Designing a nanobody against a DUF4936 protein

A tryptophan on a helix, surrounded by glutamates and small alanines, is the most distinctive residue of this site. The target is a DUF4936 domain-containing protein from Betaproteobacteria, and the binder is a nanobody. Nothing here is measured; every structure and outcome is a computed prediction.

Target sequence: MPCSYYIYYRVDLATAAASEARIRELLTAVLKTTGVRGRLMKKRNEPNLWMEVYENVANEAKFEWELAEAVEHLKVQELLLPGTPRHIECFQPQ

Starting nanobody: QVQLVESGGGLVQPGRSLRLSCAASGYNIGNERFAWYRQAPGKQRELVASITPDGSTMYADSVKGRFTISRDNGKNTVYLQMNSLKPEDTAVYYCNVMLGDYWGQGTQVTVSS

Computed backbone of the complex, before any changes:
Amino acid sequence: MPCSYYIYYRVDLATAAASEARIRELLTAVLKTTGVRGRLMKKRNEPNLWMEVYENVANEAKFEWELAEAVEHLKVQELLLPGTPRHIECFQPQ
Amino acid sequence: QVQLVESGGGLVQPGRSLRLSCAASGYNIGNERFAWYRQAPGKQRELVASITPDGSTMYADSVKGRFTISRDNGKNTVYLQMNSLKPEDTAVYYCNVMLGDYWGQGTQVTVSS
């Protein structure tokens, strides 16, 4: 049963435009290596809380590897508001 | 509180083997995805190996056939068996709950004559 990944974190609003560009590069890289098209969403009324959504992932091991590679290569951890985590939740369809 | 503690590093000659351990506490590893990373001086940290809860593994091309990641849920520990070590494997090795924020302090591996 495919898993959908919901990955959320807080970013520094002072650099939000550069951070968004970097996350869109991440989405492009993941699409290229895995075929999974991700989306970037931002919480309404809480603009520093962002979510990446990747739905219906069939090959979890490859997807997680390619996402982790891209996160490291693009230094995505440096975009986070200091001292705050990058959360990951994995959900299955009903 | 989740803690990851790496151990098993050291100085070894080329061609030898080491086994790294990543002991988890405050957390049951049975349902988690783990990865080993390494970082050599002056280089970016790189992903080396990963393992899923169901036992599926992935490896960087540079270590395929030489390194093996495994888990022992009974000991709440993840391992990296490193065979046929080369000088280019010299790095600090970190374990990490994959895609998450829990990292150990790292263990140094030095491969030199």
């Amino acid at each position: 049963m495919p898993c959908s990944y919901y990955i959320y974190y807080r970013v520094d609003l002072a650099t939000a435009a550069a951070s968004e560009a970097r996350i869109r590069e991440l989405l492009t890289a993941v699409l290229k290596t895995t075929g999974v098209r991700g989306r970037l969403m931002k919480k309404r009324n809480e603009p520093n809380l962002w979510m990446e959504v990747y739905e219906n992932v069939a090959n979890e091991a490859k997807f997680e590897w390619e996402l982790a590679e891209a996160v490291e290569h693009l230094k995505v951890q440096e975009l986070l508001l200091p001292g705050t985590p990058r959360h990951i939740e994995c959900f299955q369809p009903q | 509180q989740v803690q990851l503690v790496e151990s098993g590093g050291g100085l070894v000659q080329p061609g030898r083997s080491l086994r790294l351990s990543c002991a988890a506490s405050g957390y049951n590893i049975g349902n988690e995805r783990f990865a080993w990373y390494r970082q050599a001086p002056g280089k970016q940290r790189e992903l080396v190996a990963s393992i899923t809860p169901d036992g599926s593994t992935m490896y960087a091309d540079s270590v395929k056939g030489r390194f093996t990641i495994s888990r022992d849920n009974g000991k709440n520990t993840v391992y990296l068996q490193m065979n046929s070590l080369k000088p280019e494997d010299t790095a600090v090795y970190y374990c990490n709950v994959m895609l998450g924020d829990y990292w150990g302090q790292g263990t140094q591996v030095t491969v030199s004559s």

Numbering runs sequentially along each chain, without an antibody scheme. At the start, the binder's L47, S50, M58 and A60 surround that tryptophan, target W65. Binder R33 forms salt bridges with target E60 and E64, and binder R45 with target E72. The binder's CDR3 reaches from the same helix to the target loop carrying P85 and R86. All edits are in the binder, and each mutant is made from and compared with the parent sequence, the best design so far.

Would T52V make the binder better?

Result: Probably not; predicted binding looks unchanged. In CDR2, threonine rests against target A61, and valine does the same. The side chains are similar in size and shape, and trading a hydroxyl for a methyl reaches nothing new. The starting design remains the parent sequence.

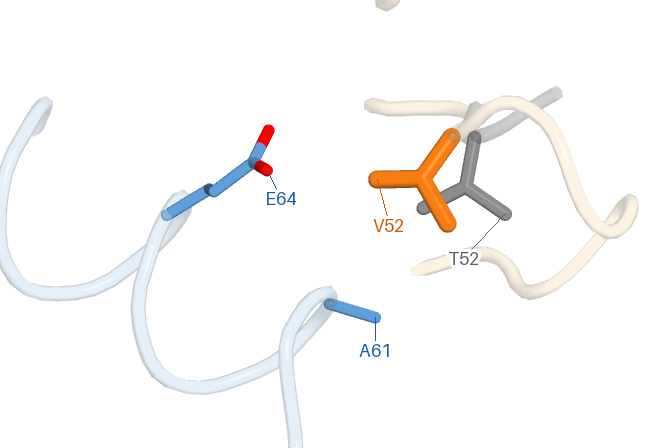
T52V near target A61 and E64, with the old side chain in gray, the new one in orange and target residues in blue. The close-ups each come from a single predicted structure, whose polar contacts are dashed; the text goes by what most predictions agree on, which may be fewer bonds.

Is the pairing of M98F and D101N harmful or helpful?

Result: Helpful, according to the prediction. Both edits lie in CDR3. Methionine touches target E64, while the phenylalanine ring also covers W65 and A68. Aspartate lies against target P85 and hydrogen-bonds to the R86 backbone; asparagine keeps these contacts, nestles against L80 and R86, and adds a hydrogen bond to the T84 backbone. The backbones of binder L99 and G100 also gain hydrogen bonds to target R86 and Q77, respectively.

An amide can donate hydrogen bonds where a carboxylate cannot, which may suit this loop, but neither edit can be credited alone. Both enter the parent sequence.

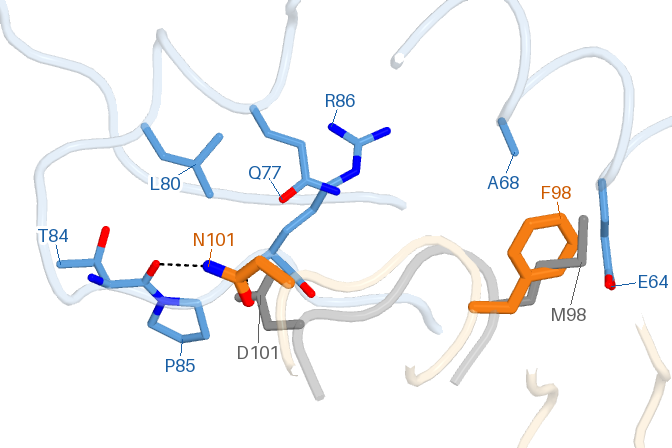
M98F and D101N with target E64, A68, Q77, L80, T84, P85 and R86.

Would the mutant with T52V and Y102E bind the target more weakly than the parent sequence, or more strongly?

Result: More weakly, the prediction suggests. Valine again preserves the contact with target A61. In CDR3, tyrosine only grazes target P85, and glutamate finds no lasting partner. Elsewhere, binder Y37 meets target E72 and binder W103 hydrogen-bonds to target Q77. Since T52V looks neutral in the starting design, suspicion falls on Y102E, perhaps for bringing negative charge toward an acidic site. Neither edit is kept.

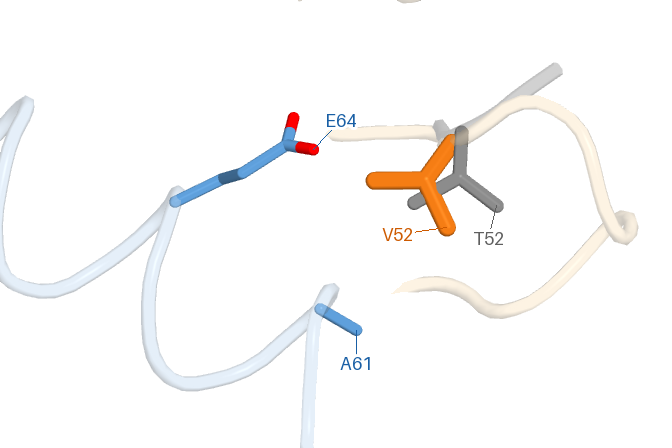
T52V beside target A61 and E64.

True or false: T52I makes the nanobody a weaker binder of the target.

Result: False; it is predicted to become stronger. Where threonine touches only target A61, isoleucine spans E60, A61 and E64. Glutamates have nonpolar stems beneath their charged tips, and a hydrophobic side chain can lie along them. Valine brings no gain here, so the extra carbon's reach probably matters. T52I joins M98F and D101N in the parent sequence.

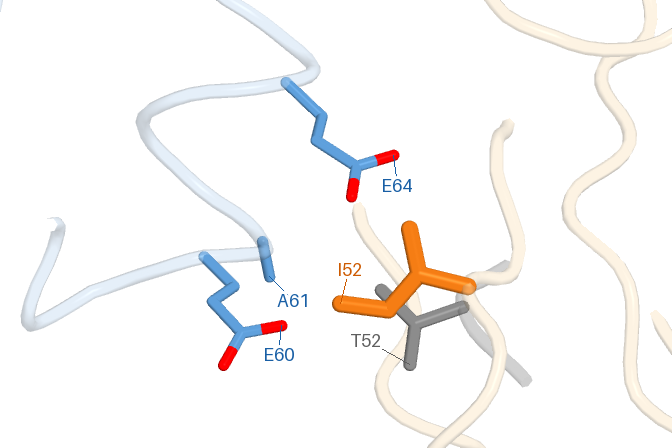
T52I against target E60, A61 and E64.

Would R33N with F98Q make the binder better?

Result: Probably not; predicted binding looks worse. In CDR1, asparagine still touches target E64, but a neutral hydrogen bond replaces arginine's salt bridge. Glutamine gives up the ring's contacts with target E64 and A68 and merely brushes I88. The hydrogen bonds from binder L99 to target R86 and from binder N101 to target T84 also disappear. Either edit could be responsible, and both are dropped.

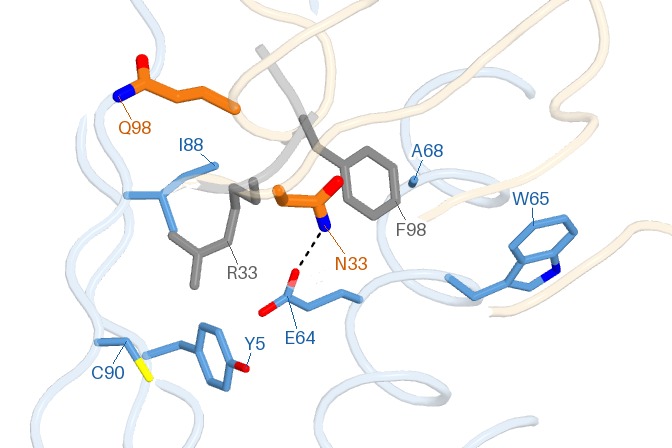
R33N and F98Q among target Y5, E64, W65, A68, I88 and C90.

Is combining F98Y with N101G harmful or helpful?

Result: Very harmful, as modelled. Tyrosine keeps the ring against target E64 and A68 and adds hydrogen bonds to the backbone of E64 and W65. Glycine, lacking a side chain, leaves target L80, T84 and P85 and holds R86 only backbone to backbone. Binder Y37 gains contact with target E72. The lost hold on the loop is a plausible cause, though burying tyrosine's hydroxyl may also carry a cost. The parent sequence stands.

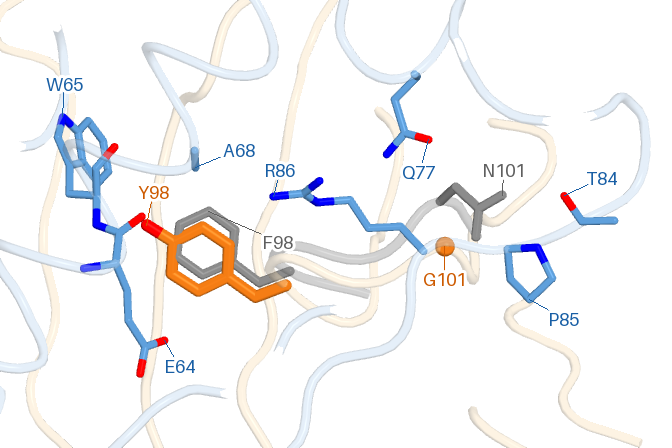
F98Y and N101G with target E64, W65, A68, Q77, T84, P85 and R86.

Would the N101H mutant bind more weakly than the parent sequence, or more strongly?

Result: Far more weakly, by prediction. Histidine retains only the contact with target P85, losing L80 and the hydrogen bonds to the T84 and R86 backbone. Binder L99 also loses its bond to target R86, while binder Y37 picks up target E72. Histidine can form hydrogen bonds, but its bulkier ring probably cannot place them as the small amide does. N101 stays.

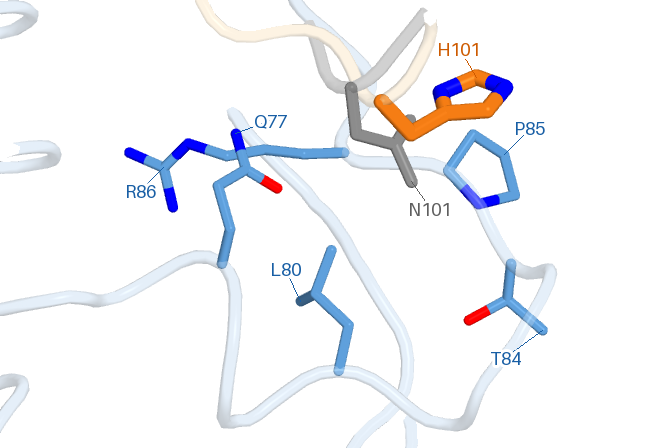
N101H beside target Q77, L80, T84, P85 and R86.

True or false: F98Q alone weakens binding to the target.

Result: True; predicted binding falls. Phenylalanine covers target E64 and A68, whereas glutamine makes no persistent contact, and binder N101 loses its hydrogen bond to target T84. A flexible polar chain seems a poor substitute for a ring lying on the helix. This edit could by itself explain the decline when it is paired with R33N, leaving that edit's effect unknown. F98 stays.

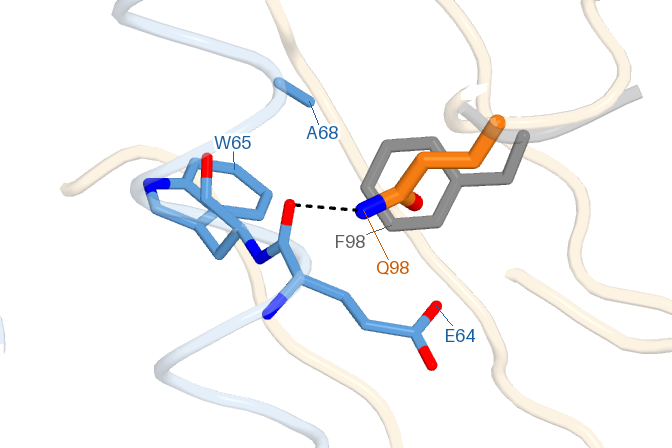
F98Q near target E64, W65 and A68.

Would S56I make the binder better?

Result: Probably not; predicted binding is about the same. Serine in CDR2 only skims target A61, and isoleucine makes fuller contact. Binder I52 and M58 already touch that alanine, so further cover may add little. The edit is not carried forward.

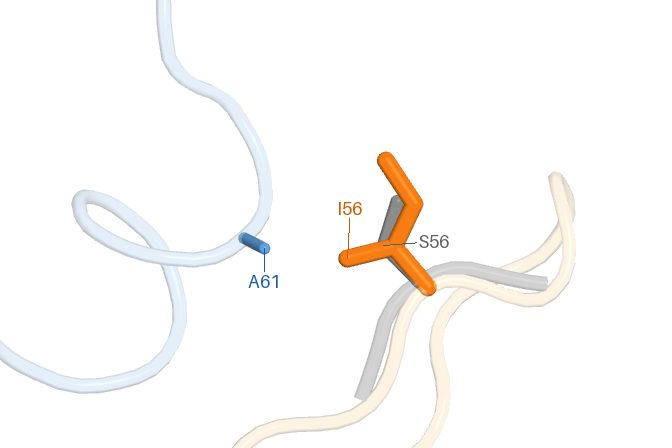
S56I next to target A61.

Are Y59W and G100L together harmful or helpful?

Result: Harmful, the modelling suggests. At CDR2 position 59, either ring makes only glancing contact with target W65. In CDR3, leucine reaches target I88, but glycine's backbone hydrogen bond to Q77 is gone. Neighbouring binder N101 loses target P85 and its bonds to the T84 and R86 backbone. Glycine may permit a loop shape that leucine disturbs, although Y59W could contribute. Neither edit is kept.

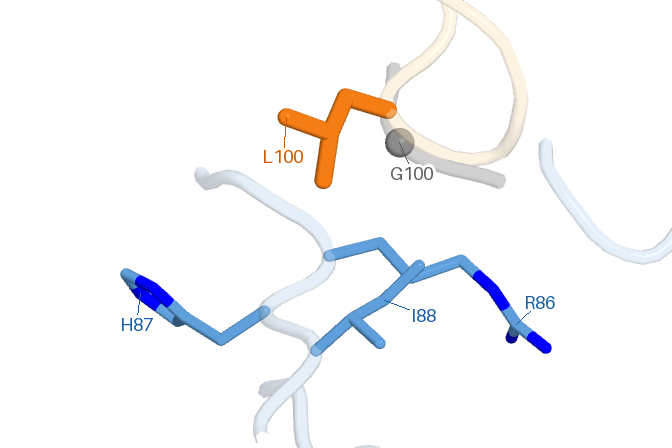
G100L with target R86, H87 and I88.

Would the mutant with S50N and S56D bind more weakly than the parent sequence, or more strongly?

Result: More weakly, as computed. These CDR2 edits change little directly: asparagine sits against target W65 as serine does, and aspartate remains at the fringe of A61. However, binder D54 now lies close to target E60, a like charge. Repulsion from the acidic helix is a reasonable explanation, but the edits are not separated. The parent sequence is unchanged.

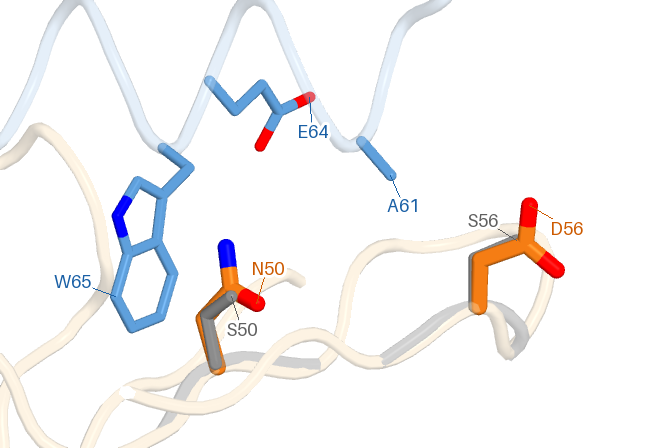
S50N and S56D near target A61, E64 and W65.

True or false: I52L with F98L makes the nanobody a weaker binder.

Result: True, according to the prediction. L52 still touches target E60, A61 and E64, and L98 still touches E64 and A68. Around them, binder L99 loses target E64 and its hydrogen bond to R86, and binder R45 no longer lies against target E72. Binder Y37 meets E72 instead, and binder Q44 bonds to the backbone of target E72 and H73. Side chains of different shape may shift the whole interface even while keeping their partners. Both edits are discarded.

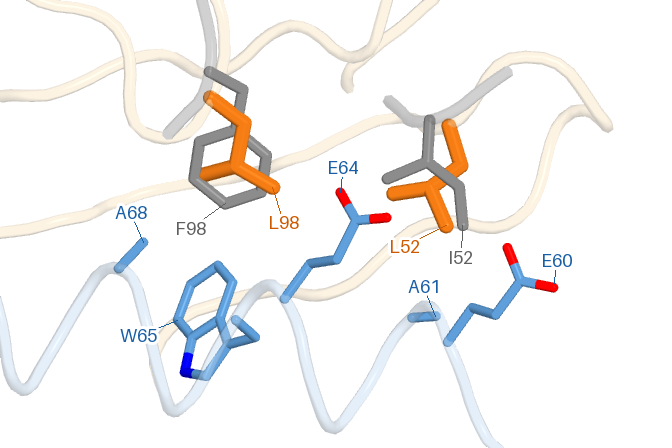
I52L and F98L against target E60, A61, E64, W65 and A68.

Would S50R with I52V make the binder better?

Result: Probably not; predicted binding looks much worse. Arginine touches target W65 as serine does, but forms no salt bridge to offset its bulk and charge. Valine gives up target E60 and A61 and scarcely reaches E64. Binder Y37 again replaces R45 against target E72. Crowding at position 50 and lost reach at 52 may both matter. The parent sequence stands.

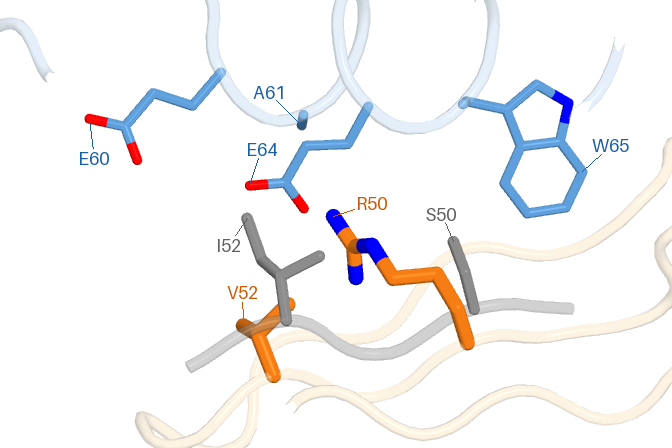
S50R and I52V with target E60, A61, E64 and W65.

Is the pairing of R33K and Y59L harmful or helpful?

Result: Very harmful, by prediction. Lysine preserves arginine's contact and salt bridge with target E64, and leucine, like tyrosine, only grazes W65. Yet binder I52 loses target E64, and binder L99 loses target L67 and its bond to R86, while binder Q44 gains a bond to the target E72 backbone. The edited residues' own contacts do not explain so large a drop. Neither edit is kept.

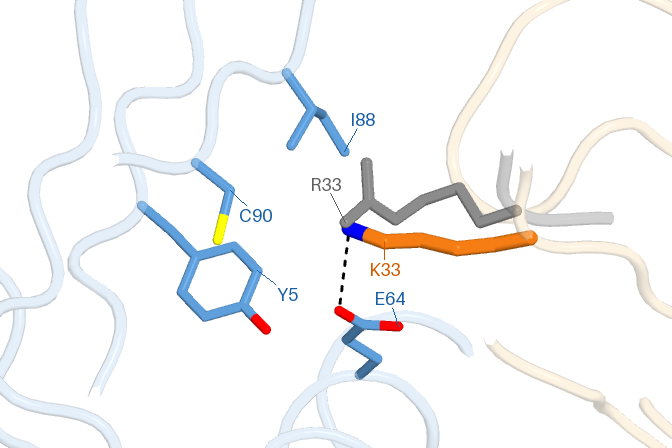
R33K among target Y5, E64, I88 and C90.

Would the mutant with L99M and N101E bind more weakly than the parent sequence, or more strongly?

Result: Much more weakly, as modelled. In CDR3, methionine keeps leucine's contacts with target L67, A68 and I88 but loses E64, and its backbone bonds to Q77 instead of R86. Glutamate holds only target P85. Longer than asparagine and unable to donate a side-chain hydrogen bond, it seems ill suited to the target loop, though L99M may share the blame. Both edits are dropped.

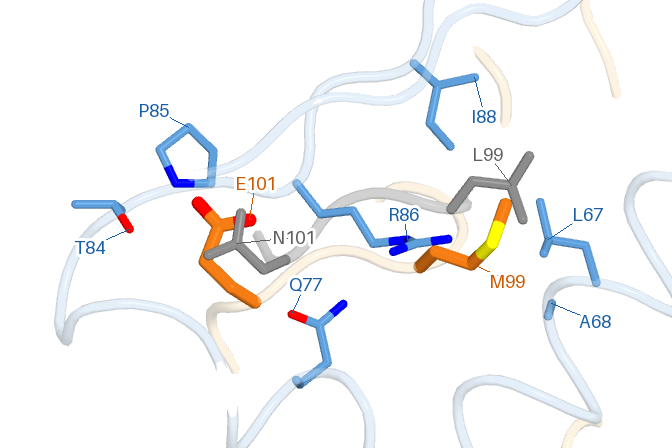
L99M and N101E with target L67, A68, Q77, T84, P85, R86 and I88.

True or false: R33Y with I52Q weakens binding to the target.

Result: True; predicted binding is far weaker. Tyrosine touches target E64 but cannot form a salt bridge. Glutamine keeps target A61 and hydrogen-bonds to E64, replacing isoleucine's broader nonpolar contact. Binder F98 gains target I88, but binder L99 loses target E64 and R86, and binder N101 loses its bond to target T84. Removing both charge pairing and hydrophobic cover around target E64 plausibly unsettles CDR3 too. The parent sequence is retained.

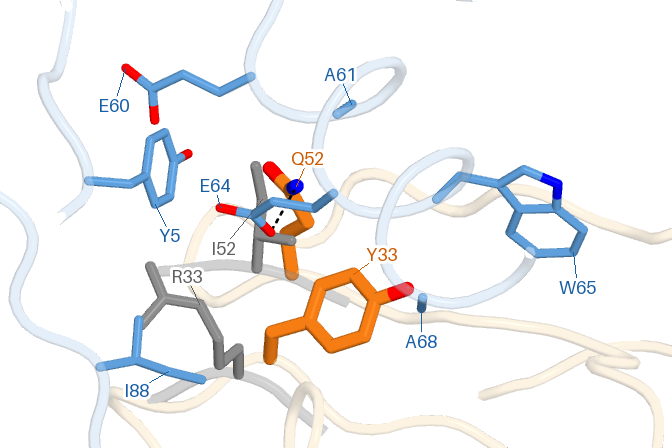
R33Y and I52Q among target Y5, E60, A61, E64, W65, A68 and I88.

Would N101L make the binder better?

Result: Probably not; predicted binding looks far worse. Leucine is close to asparagine in shape and still fits against target L80, P85 and R86, but the hydrogen bonds to the T84 and R86 backbone vanish. Filling the space therefore seems insufficient without the amide's polar contacts. N101 stays.

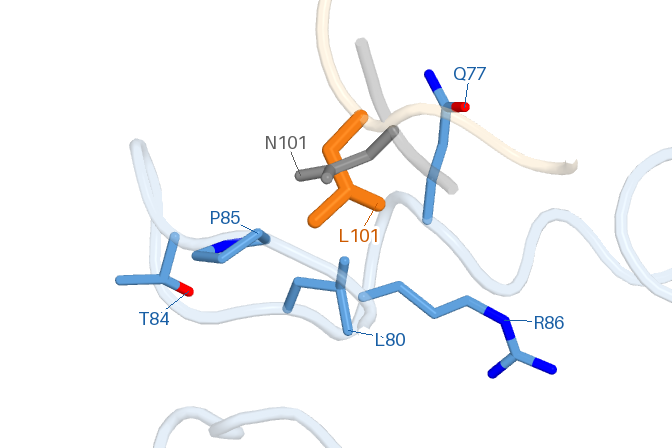
N101L beside target Q77, L80, T84, P85 and R86.

The best design overall carries T52I, M98F and D101N. It is predicted to bind far better than the starting nanobody, and its interface is modelled with confidence.

Final nanobody: QVQLVESGGGLVQPGRSLRLSCAASGYNIGNERFAWYRQAPGKQRELVASIIPDGSTMYADSVKGRFTISRDNGKNTVYLQMNSLKPEDTAVYYCNVFLGNYWGQGTQVTVSS

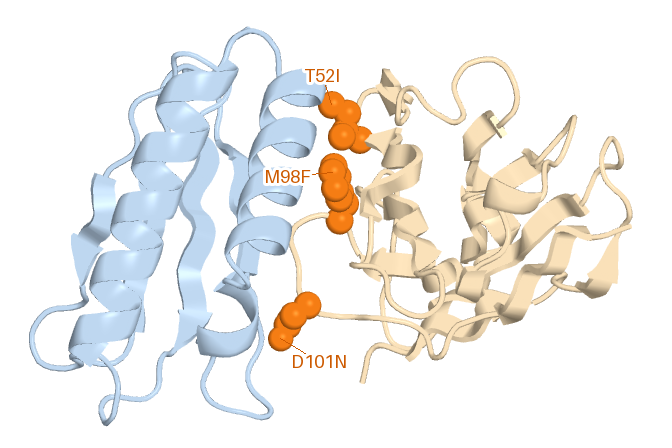
The final complex, with the target in pale blue, the binder in pale orange and side chains that differ from the start as orange spheres.

What does this target want from a binder? Along its helix, the predictions favor well-fitted nonpolar side chains: isoleucine at binder position 52 across target E60, A61 and E64, phenylalanine at 98 over E64 and A68, and leucine at 99 reaching L67 and I88. At the target loop, they favor asparagine at 101, whose small amide can bond to the T84 and R86 backbone, with glycine beside it at 100.

Binder R33 and R45 pair with target E64 and E72, while binder L47, S50, M58 and A60 surround target W65. The support for keeping these is less direct, since R33 and S50 change only alongside other edits and the rest are never varied.

The predictions disfavor histidine or leucine at binder position 101 and glutamine at 98. Less certainly, they argue against added negative charge near this acidic site and against bulk at 50 or 100. Above all, they favor preserving the hydrogen bonds between CDR3 and the target loop, whose loss is often accompanied by new contacts that do not make up for it.